The target is the bacterial 3-oxoacyl-[acyl-carrier-protein] reductase FabG.

Target sequence: MIVLCSSRAFQRGAAGHAAYTAAKGGVVGLTRTFSREFAPHIRVNAVAPGLIVTRMTESLVAQIGRQRAAEIPLGRFGRPDEVAHVVVFLCSDGASYVTGQLLTVDGGTLNSS

Starting minibinder sequence: MQLLIILTVEGDRQYLSAKLLDKNGNILSEIPPIPVSPGLSEEEQEKFRQIVRRRLREFFKGKVKVVNIEQ

Co-folded model of the target and the binder:
Amino acid sequence: MIVLCSSRAFQRGAAGHAAYTAAKGGVVGLTRTFSREFAPHIRVNAVAPGLIVTRMTESLVAQIGRQRAAEIPLGRFGRPDEVAHVVVFLCSDGASYVTGQLLTVDGGTLNSS
Amino acid sequence: MQLLIILTVEGDRQYLSAKLLDKNGNILSEIPPIPVSPGLSEEEQEKFRQIVRRRLREFFKGKVKVVNIEQ
């Protein structure tokens, strides 16, 4: 299993947040298009990780962590394994009826799909 | 079998990638991260669609020549 690694997941100012929100819209479109095109043989889903603490982001998290974490509804940054568990679920037979979906794994920070 | 599309953000840069996964999460084929503009333009979406279609066609051609995902 491959764990998604995000070296930096914070946005600077409102312009960065708006651009990320727009990109998610494009990803939803791509995901839905492919889910219909490749059905029934291939399920197609997307993930968008939020602020995730990794080895590469530990020092940045220490610098900005408390204020940014307070802005996250779950009050903390996510862990790589929390994203990995979502990916594993989506691959599994437990998700056999799930296709065409974007799952944001961001502790509630951005508008959900 | 699942195709997973991944949007990754690193500061002001955004990347789009894809992985074809088996039911245990093993990577069968993948598209490495491709930088995209903020907002992910329609032109960038179309290019990504073509890249994905080509990669899946090549994957299935290499394993079984019976399946053609895209004409």

All structures and binding effects here are model predictions, and experiments might show something different.

## Variant 1: positions 2 and 49

Gln2Gly + Arg49Lys was predicted to bind more weakly than the starting design, the first baseline. Gln2, in the binder's first strand, had hydrogen-bonded to the target's Asn45 and rested against Leu90; glycine did neither. In the binder's first helix, Lys49 kept arginine's contacts with target Leu30 and Phe34 and added Thr33. The contacts cast suspicion on glycine, although the pair could not separate the two effects.

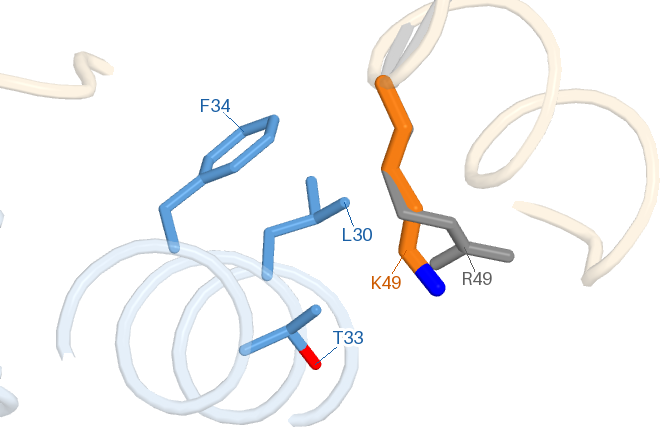
Arg49Lys near target Leu30, Thr33 and Phe34, with the old side chain gray, the new one orange and the target's residues blue. These views use one predicted model apiece and draw its polar contacts as dashes; a bond that most other predictions lack is treated as absent in the text.

## Variant 2: position 5

Ile5His was predicted to be damaging. Ile5, in the binder's first strand, lay against the target's Leu30, Thr31, Phe34 and Ala46, and its backbone paired with Asn45 and Val47. Histidine kept all of this and added a hydrogen bond to Thr31, so lost contacts did not explain the result. A rigid polar ring may have fitted this largely nonpolar site poorly.

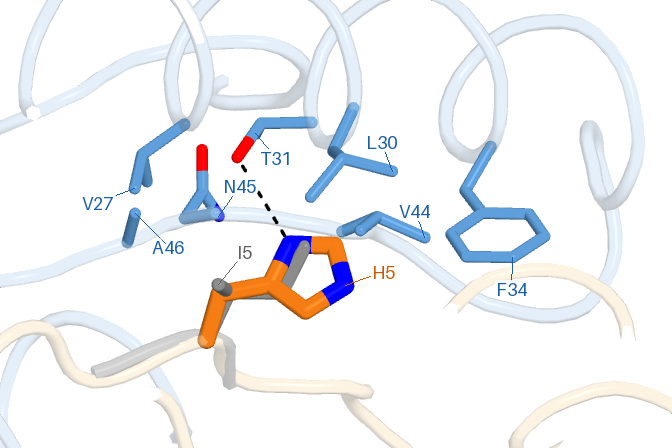
Ile5His among target Leu30, Thr31, Phe34 and Ala46.

## Variant 3: position 3

Predicted binding was far weaker with Leu3Arg. The binder's Leu3 had nestled against target Phe34, Phe38 and Val44 while its backbone hydrogen-bonded to Arg43 and Asn45. The variant could not be placed reliably on the target. Burying a charge among hydrophobic side chains is costly, and probably disrupted the strand pairing too.

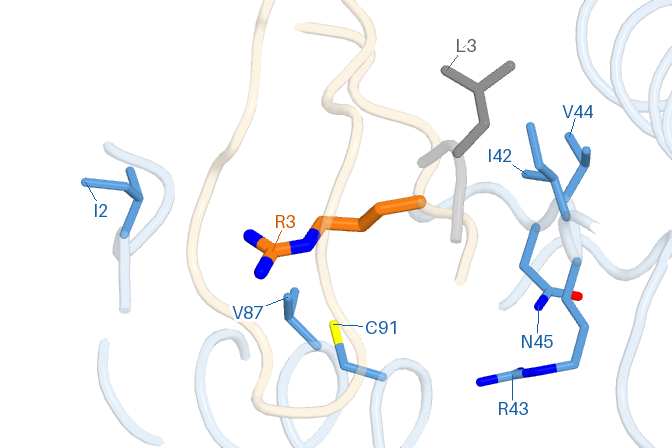
Leu3Arg, laid onto the earlier design's pose, near target Ile42, Arg43, Val44 and Asn45.

## Variant 4: position 2

Gln2Asp was predicted to bind more weakly. The binder's Asp2 formed a salt bridge with target Arg43 but gave up glutamine's hydrogen bond to Asn45 and its contact with Leu90. Like glycine, aspartate fell short of Leu90, suggesting that reach mattered more here than an ion pair.

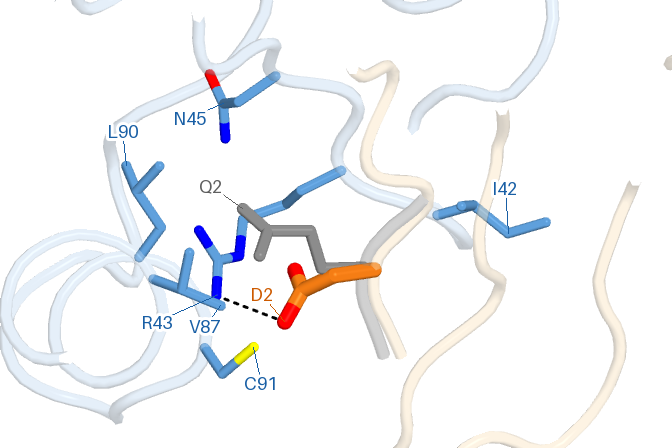
Gln2Asp near target Arg43, Asn45 and Leu90.

## Variant 5: position 1

The prediction for Met1Glu was weaker binding. The binder's first residue kept its backbone hydrogen bond to target Arg43 but lost methionine's contact with Ile42, a nonpolar partner ill suited to a carboxylate. Farther along, binder Leu7 lost its backbone bond to target Val47, hinting at looser strand pairing.

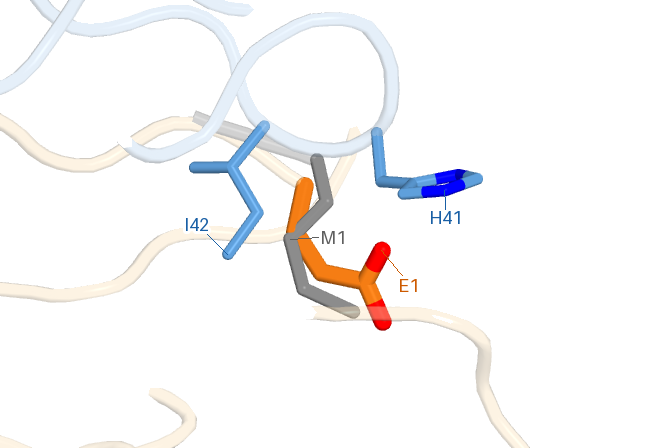
Met1Glu beside target His41 and Ile42.

## Variant 6: positions 11 and 40

Together, Gly11His + Leu40Glu were predicted to be damaging. Binder position 11, in a loop, only grazed the target before and after. Leu40, in another binder loop, had covered Ala23, Gly26 and Val27 on a target helix, whereas glutamate made no lasting contact. Uncovering that nonpolar patch was the likelier cause, though neither substitution was tested alone.

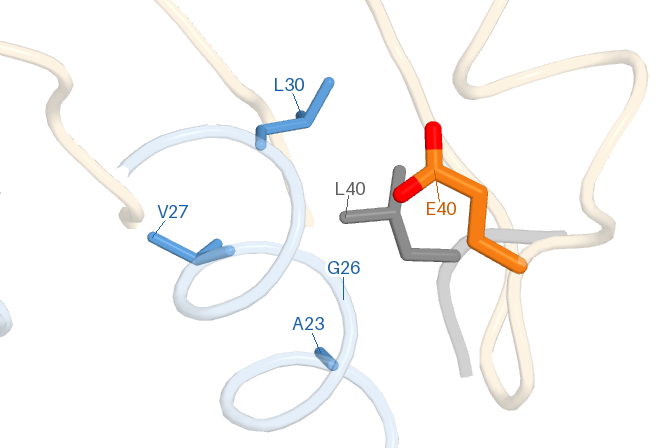
Leu40Glu near target Ala23, Gly26, Val27 and Leu30.

## Variant 7: positions 1 and 23

Met1Gly + Lys23Glu was predicted to bind much more weakly. No trustworthy pose emerged, so only the old contacts offered clues. Glycine removed the binder side chain that had touched target Ile42, and Lys23 had sat in a binder loop just within reach of target Asp93, which could repel a glutamate. Either or both may have been responsible.

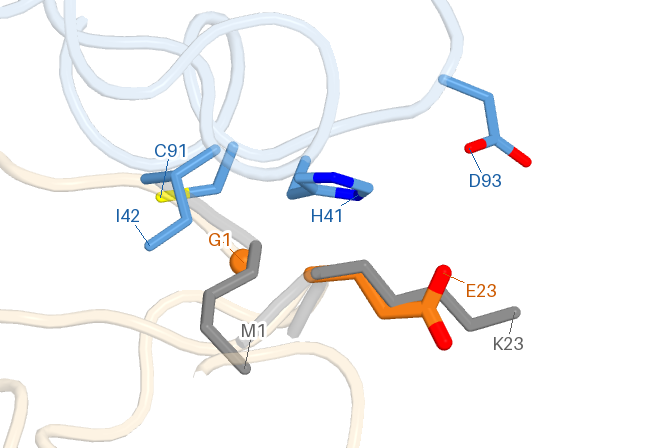
Met1Gly + Lys23Glu with target His41, Ile42, Cys91 and Asp93.

## Variant 8: positions 5 and 38

Ile5Gln + Pro38Gly was predicted to be tolerated, with no clear gain, so the baseline stayed. The binder's Gln5 kept the backbone pairing and the contacts with target Phe34 and Ala46, lost Leu30, and hydrogen-bonded to Thr31. In a binder loop, Gly38 largely gave up proline's contact with target Ala19. Flexible glutamine may have fitted where histidine did not, although the second substitution could have masked a cost.

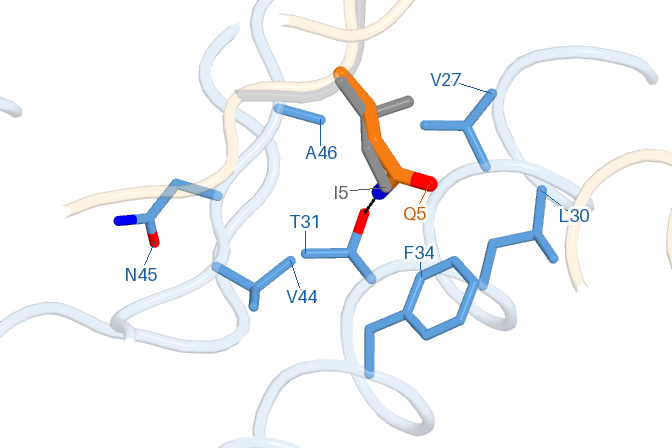
Ile5Gln among target Leu30, Thr31, Phe34 and Ala46.

## Variant 9: position 49

On its own, Arg49Lys was predicted to bind more tightly, and it became the baseline. Both binder side chains lay against target Leu30 and Phe34, so the contacts did not explain the gain; lysine's slimmer tip may have suited that nonpolar surface. The result also pointed to Gln2Gly as the liability in variant 1.

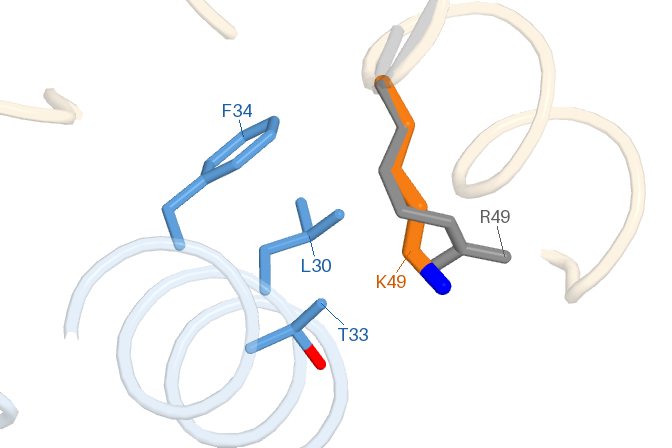
Arg49Lys beside target Leu30, Thr33 and Phe34.

## Variant 10: positions 4 and 53

With Leu4Val + Arg53Lys, predicted binding weakened. Leu4, in the binder's first strand, had fitted against target Ala46, Val47 and Val87, and the shorter valine only skimmed that surface. In the binder's helix, Lys53 preserved the salt bridge to target Glu37 but lost arginine's close packing against it. Both chemically conservative changes thus reduced contact, and either could have mattered.

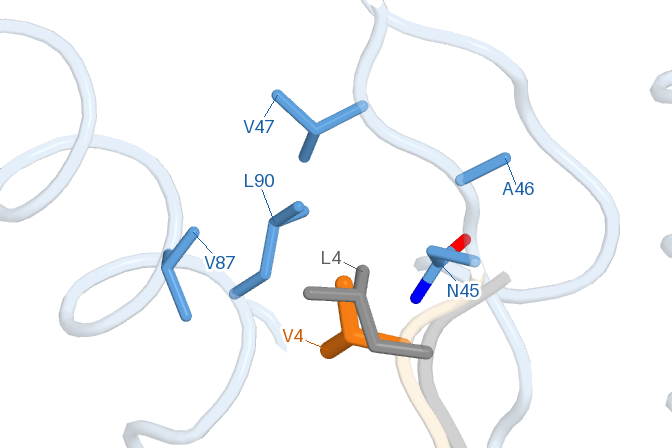
Leu4Val near target Ala46, Val47 and Val87.

## Variant 11: positions 45 and 70

Gln45Ile + Glu70Asn was predicted to be advantageous, and both substitutions joined the baseline. In the binder's helix, Ile45 kept the contact with target Gly26 but lost Leu30, while binder Lys49 gained target Thr33 and binder Arg53 gained target Phe34. Binder position 70 made no persistent contact before or after. Glu70 had, however, been close to target Glu37 in the starting design, so removing its charge may have eased a repulsion. Neither substitution could be credited alone.

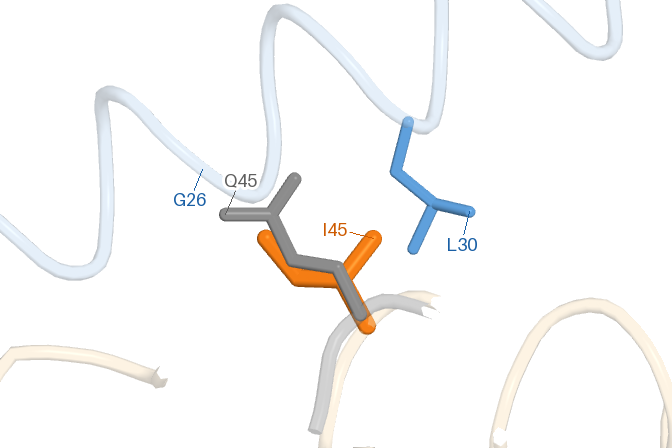
Gln45Ile near target Gly26 and Leu30.

## Variant 12: positions 10 and 48

Much weaker binding was predicted for Glu10Asp + Phe48Leu. Binder position 10, in the first strand, stayed clear of the target with either residue. Phe48, in the binder's helix, had touched target Leu30, which leucine failed to do, and binder Ile45 and Arg53 lost their contacts with target Gly26 and Phe34. The aromatic ring may have helped seat the helix, but aspartate, a poor strand former, could also have harmed the fold.

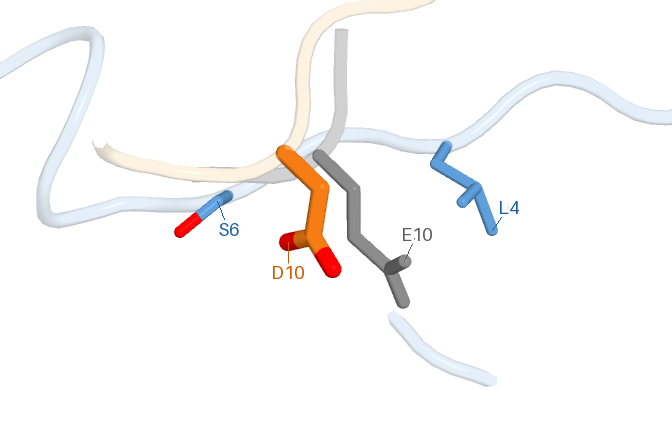
Glu10Asp near target Leu4 and Ser6.

## Variant 13: position 40

Leu40Phe was predicted to bind more weakly. The binder's Phe40 retained leucine's contacts with target Ala23 and Gly26 and added Val27, but binder Ile45 came away from Gly26. The larger ring may have crowded this patch, offsetting its extra contact.

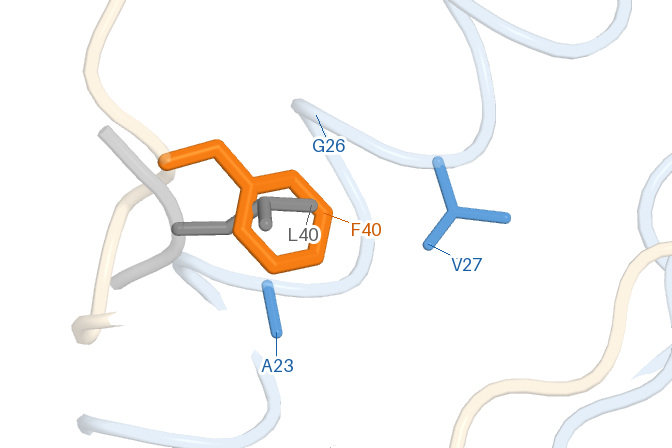
Leu40Phe against target Ala23, Gly26 and Val27.

## Variant 14: position 2

Tighter binding was predicted for Gln2Met, which was carried into the baseline. The binder's Met2 gave up the hydrogen bond to target Asn45 but lay along Arg43 and Asn45 and reached both Leu90 and Cys91. A long, flexible, nonpolar side chain apparently filled this space better than glutamine, consistent with the poor showing of the shorter glycine and aspartate.

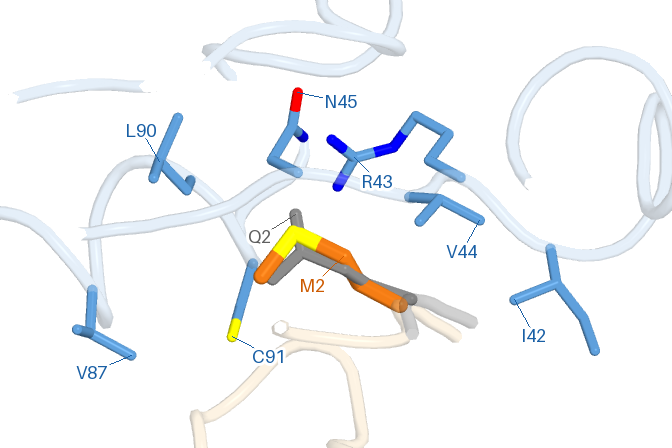
Gln2Met among target Arg43, Asn45, Leu90 and Cys91.

## Variant 15: positions 38 and 45

Pro38Ala + Ile45Tyr was predicted to be damaging. The binder's Ala38 settled against target Ala19, which proline now only brushed. Binder Tyr45 left target Gly26 for Gly29 and Leu30 and hydrogen-bonded to Thr33, and binder Asp12 gained a salt bridge to target Arg12. Meanwhile, binder Leu40, Lys49 and Arg53 lost contact with target Ala23, Thr33 and Phe34, respectively. The bulky tyrosine or the loss of proline's rigidity may have shifted the binder.

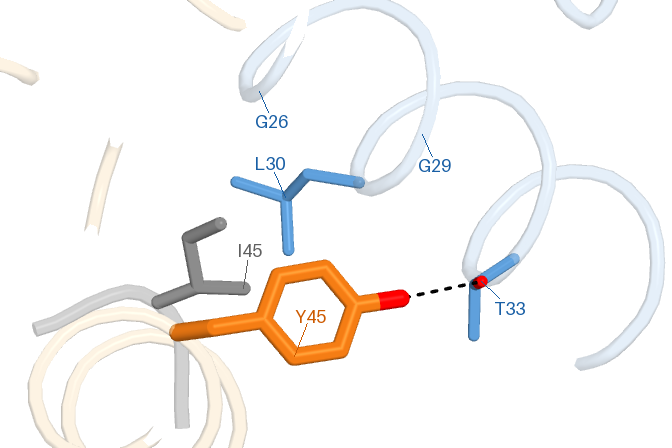
Ile45Tyr near target Gly26, Gly29, Leu30 and Thr33.

## Variant 16: position 23

Lys23Arg left predicted binding essentially unchanged and was not kept. The binder's lysine had only skirted target Cys91, Ser92 and Asp93, while arginine formed a salt bridge with Asp93. Ion pairs at an interface's edge compete with water, which may explain why this one added little.

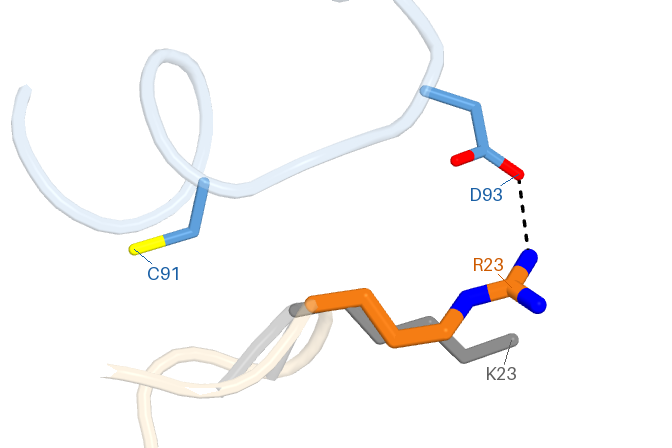
Lys23Arg near target Cys91 and Asp93.

## Variant 17: positions 16 and 56

Leu16Gly + Leu56Phe was predicted to be severely damaging, and its position on the target was uncertain. Leu16, in the binder's second strand, had scarcely reached target Val27, while Leu56, in the binder's helix, had rested against target Phe38. Glycine may have destabilized the binder's sheet, or phenylalanine may have been too large for its site.

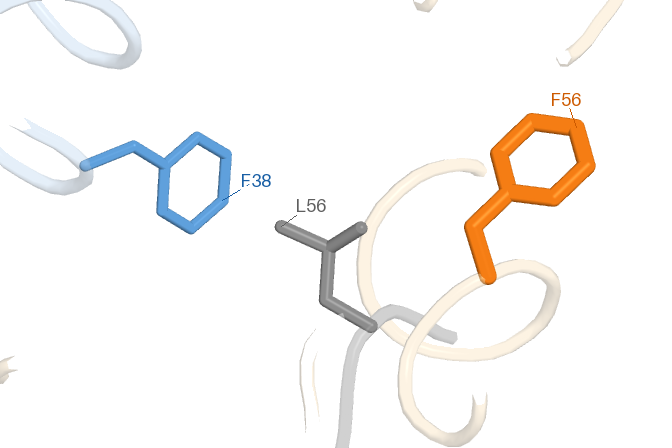
Leu56Phe beside target Phe38.

## Variant 18: position 45

The reversion Ile45Gln was predicted to be tolerated, binding about as tightly as the baseline, which kept isoleucine. The binder's Gln45 touched target Gly26 and regained Leu30; binder Leu3 recovered target Phe34, while binder Lys49 lost target Thr33. This even exchange suggested that Glu70Asn mattered more in variant 11, although it was never tested singly.

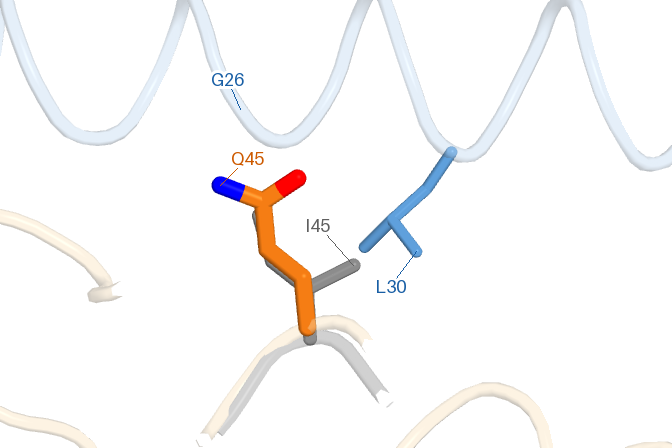
Ile45Gln near target Gly26 and Leu30.

## The final design

The best design was variant 14, carrying Gln2Met + Gln45Ile + Arg49Lys + Glu70Asn. It was predicted to bind far more tightly than the starting design, with a confidently modelled interface.

Final sequence: MMLLIILTVEGDRQYLSAKLLDKNGNILSEIPPIPVSPGLSEEEIEKFKQIVRRRLREFFKGKVKVVNINQ

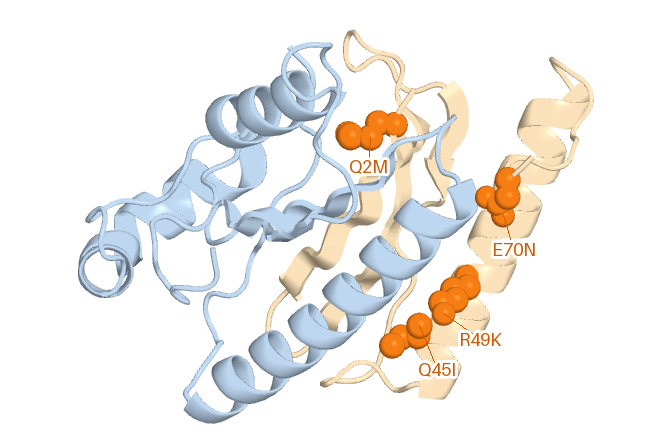
The whole final complex, with the target pale blue, the binder pale orange and the side chains that differ from the start as orange spheres.

## What this target wants from a binder

The predictions favored a binder strand whose backbone, at positions 1, 3, 5 and 7, paired with the target's Arg43, Asn45 and Val47. Nonpolar side chains lined both faces. On one, binder Leu3, Ile5 and Leu7 met the target's helical surface from Tyr20 to Phe38, though position 5 accepted glutamine in a paired substitution. On the other, binder position 2 did best with methionine reaching target Leu90 and Cys91, while Leu4 reached target Val87. Methionine was also preferred at binder position 1.

Alongside the strand, the favored binder placed Leu40 over target Ala23 and Gly26, Phe48 and Lys49 against target Leu30, Arg53 by target Glu37, and Leu56 against target Phe38. Binder position 45 took isoleucine or glutamine, and a neutral residue at 70 possibly helped.

The predictions argued against charge at binder positions 1 and 3, short side chains at 2, histidine at 5 and phenylalanine at 40. Paired substitutions raised less certain warnings about charge at 40, shrinking 4, 16 or 48, and enlarging 45 or 56. A new hydrogen bond or salt bridge was not enough to improve predicted binding; well-sized nonpolar side chains appeared to matter more.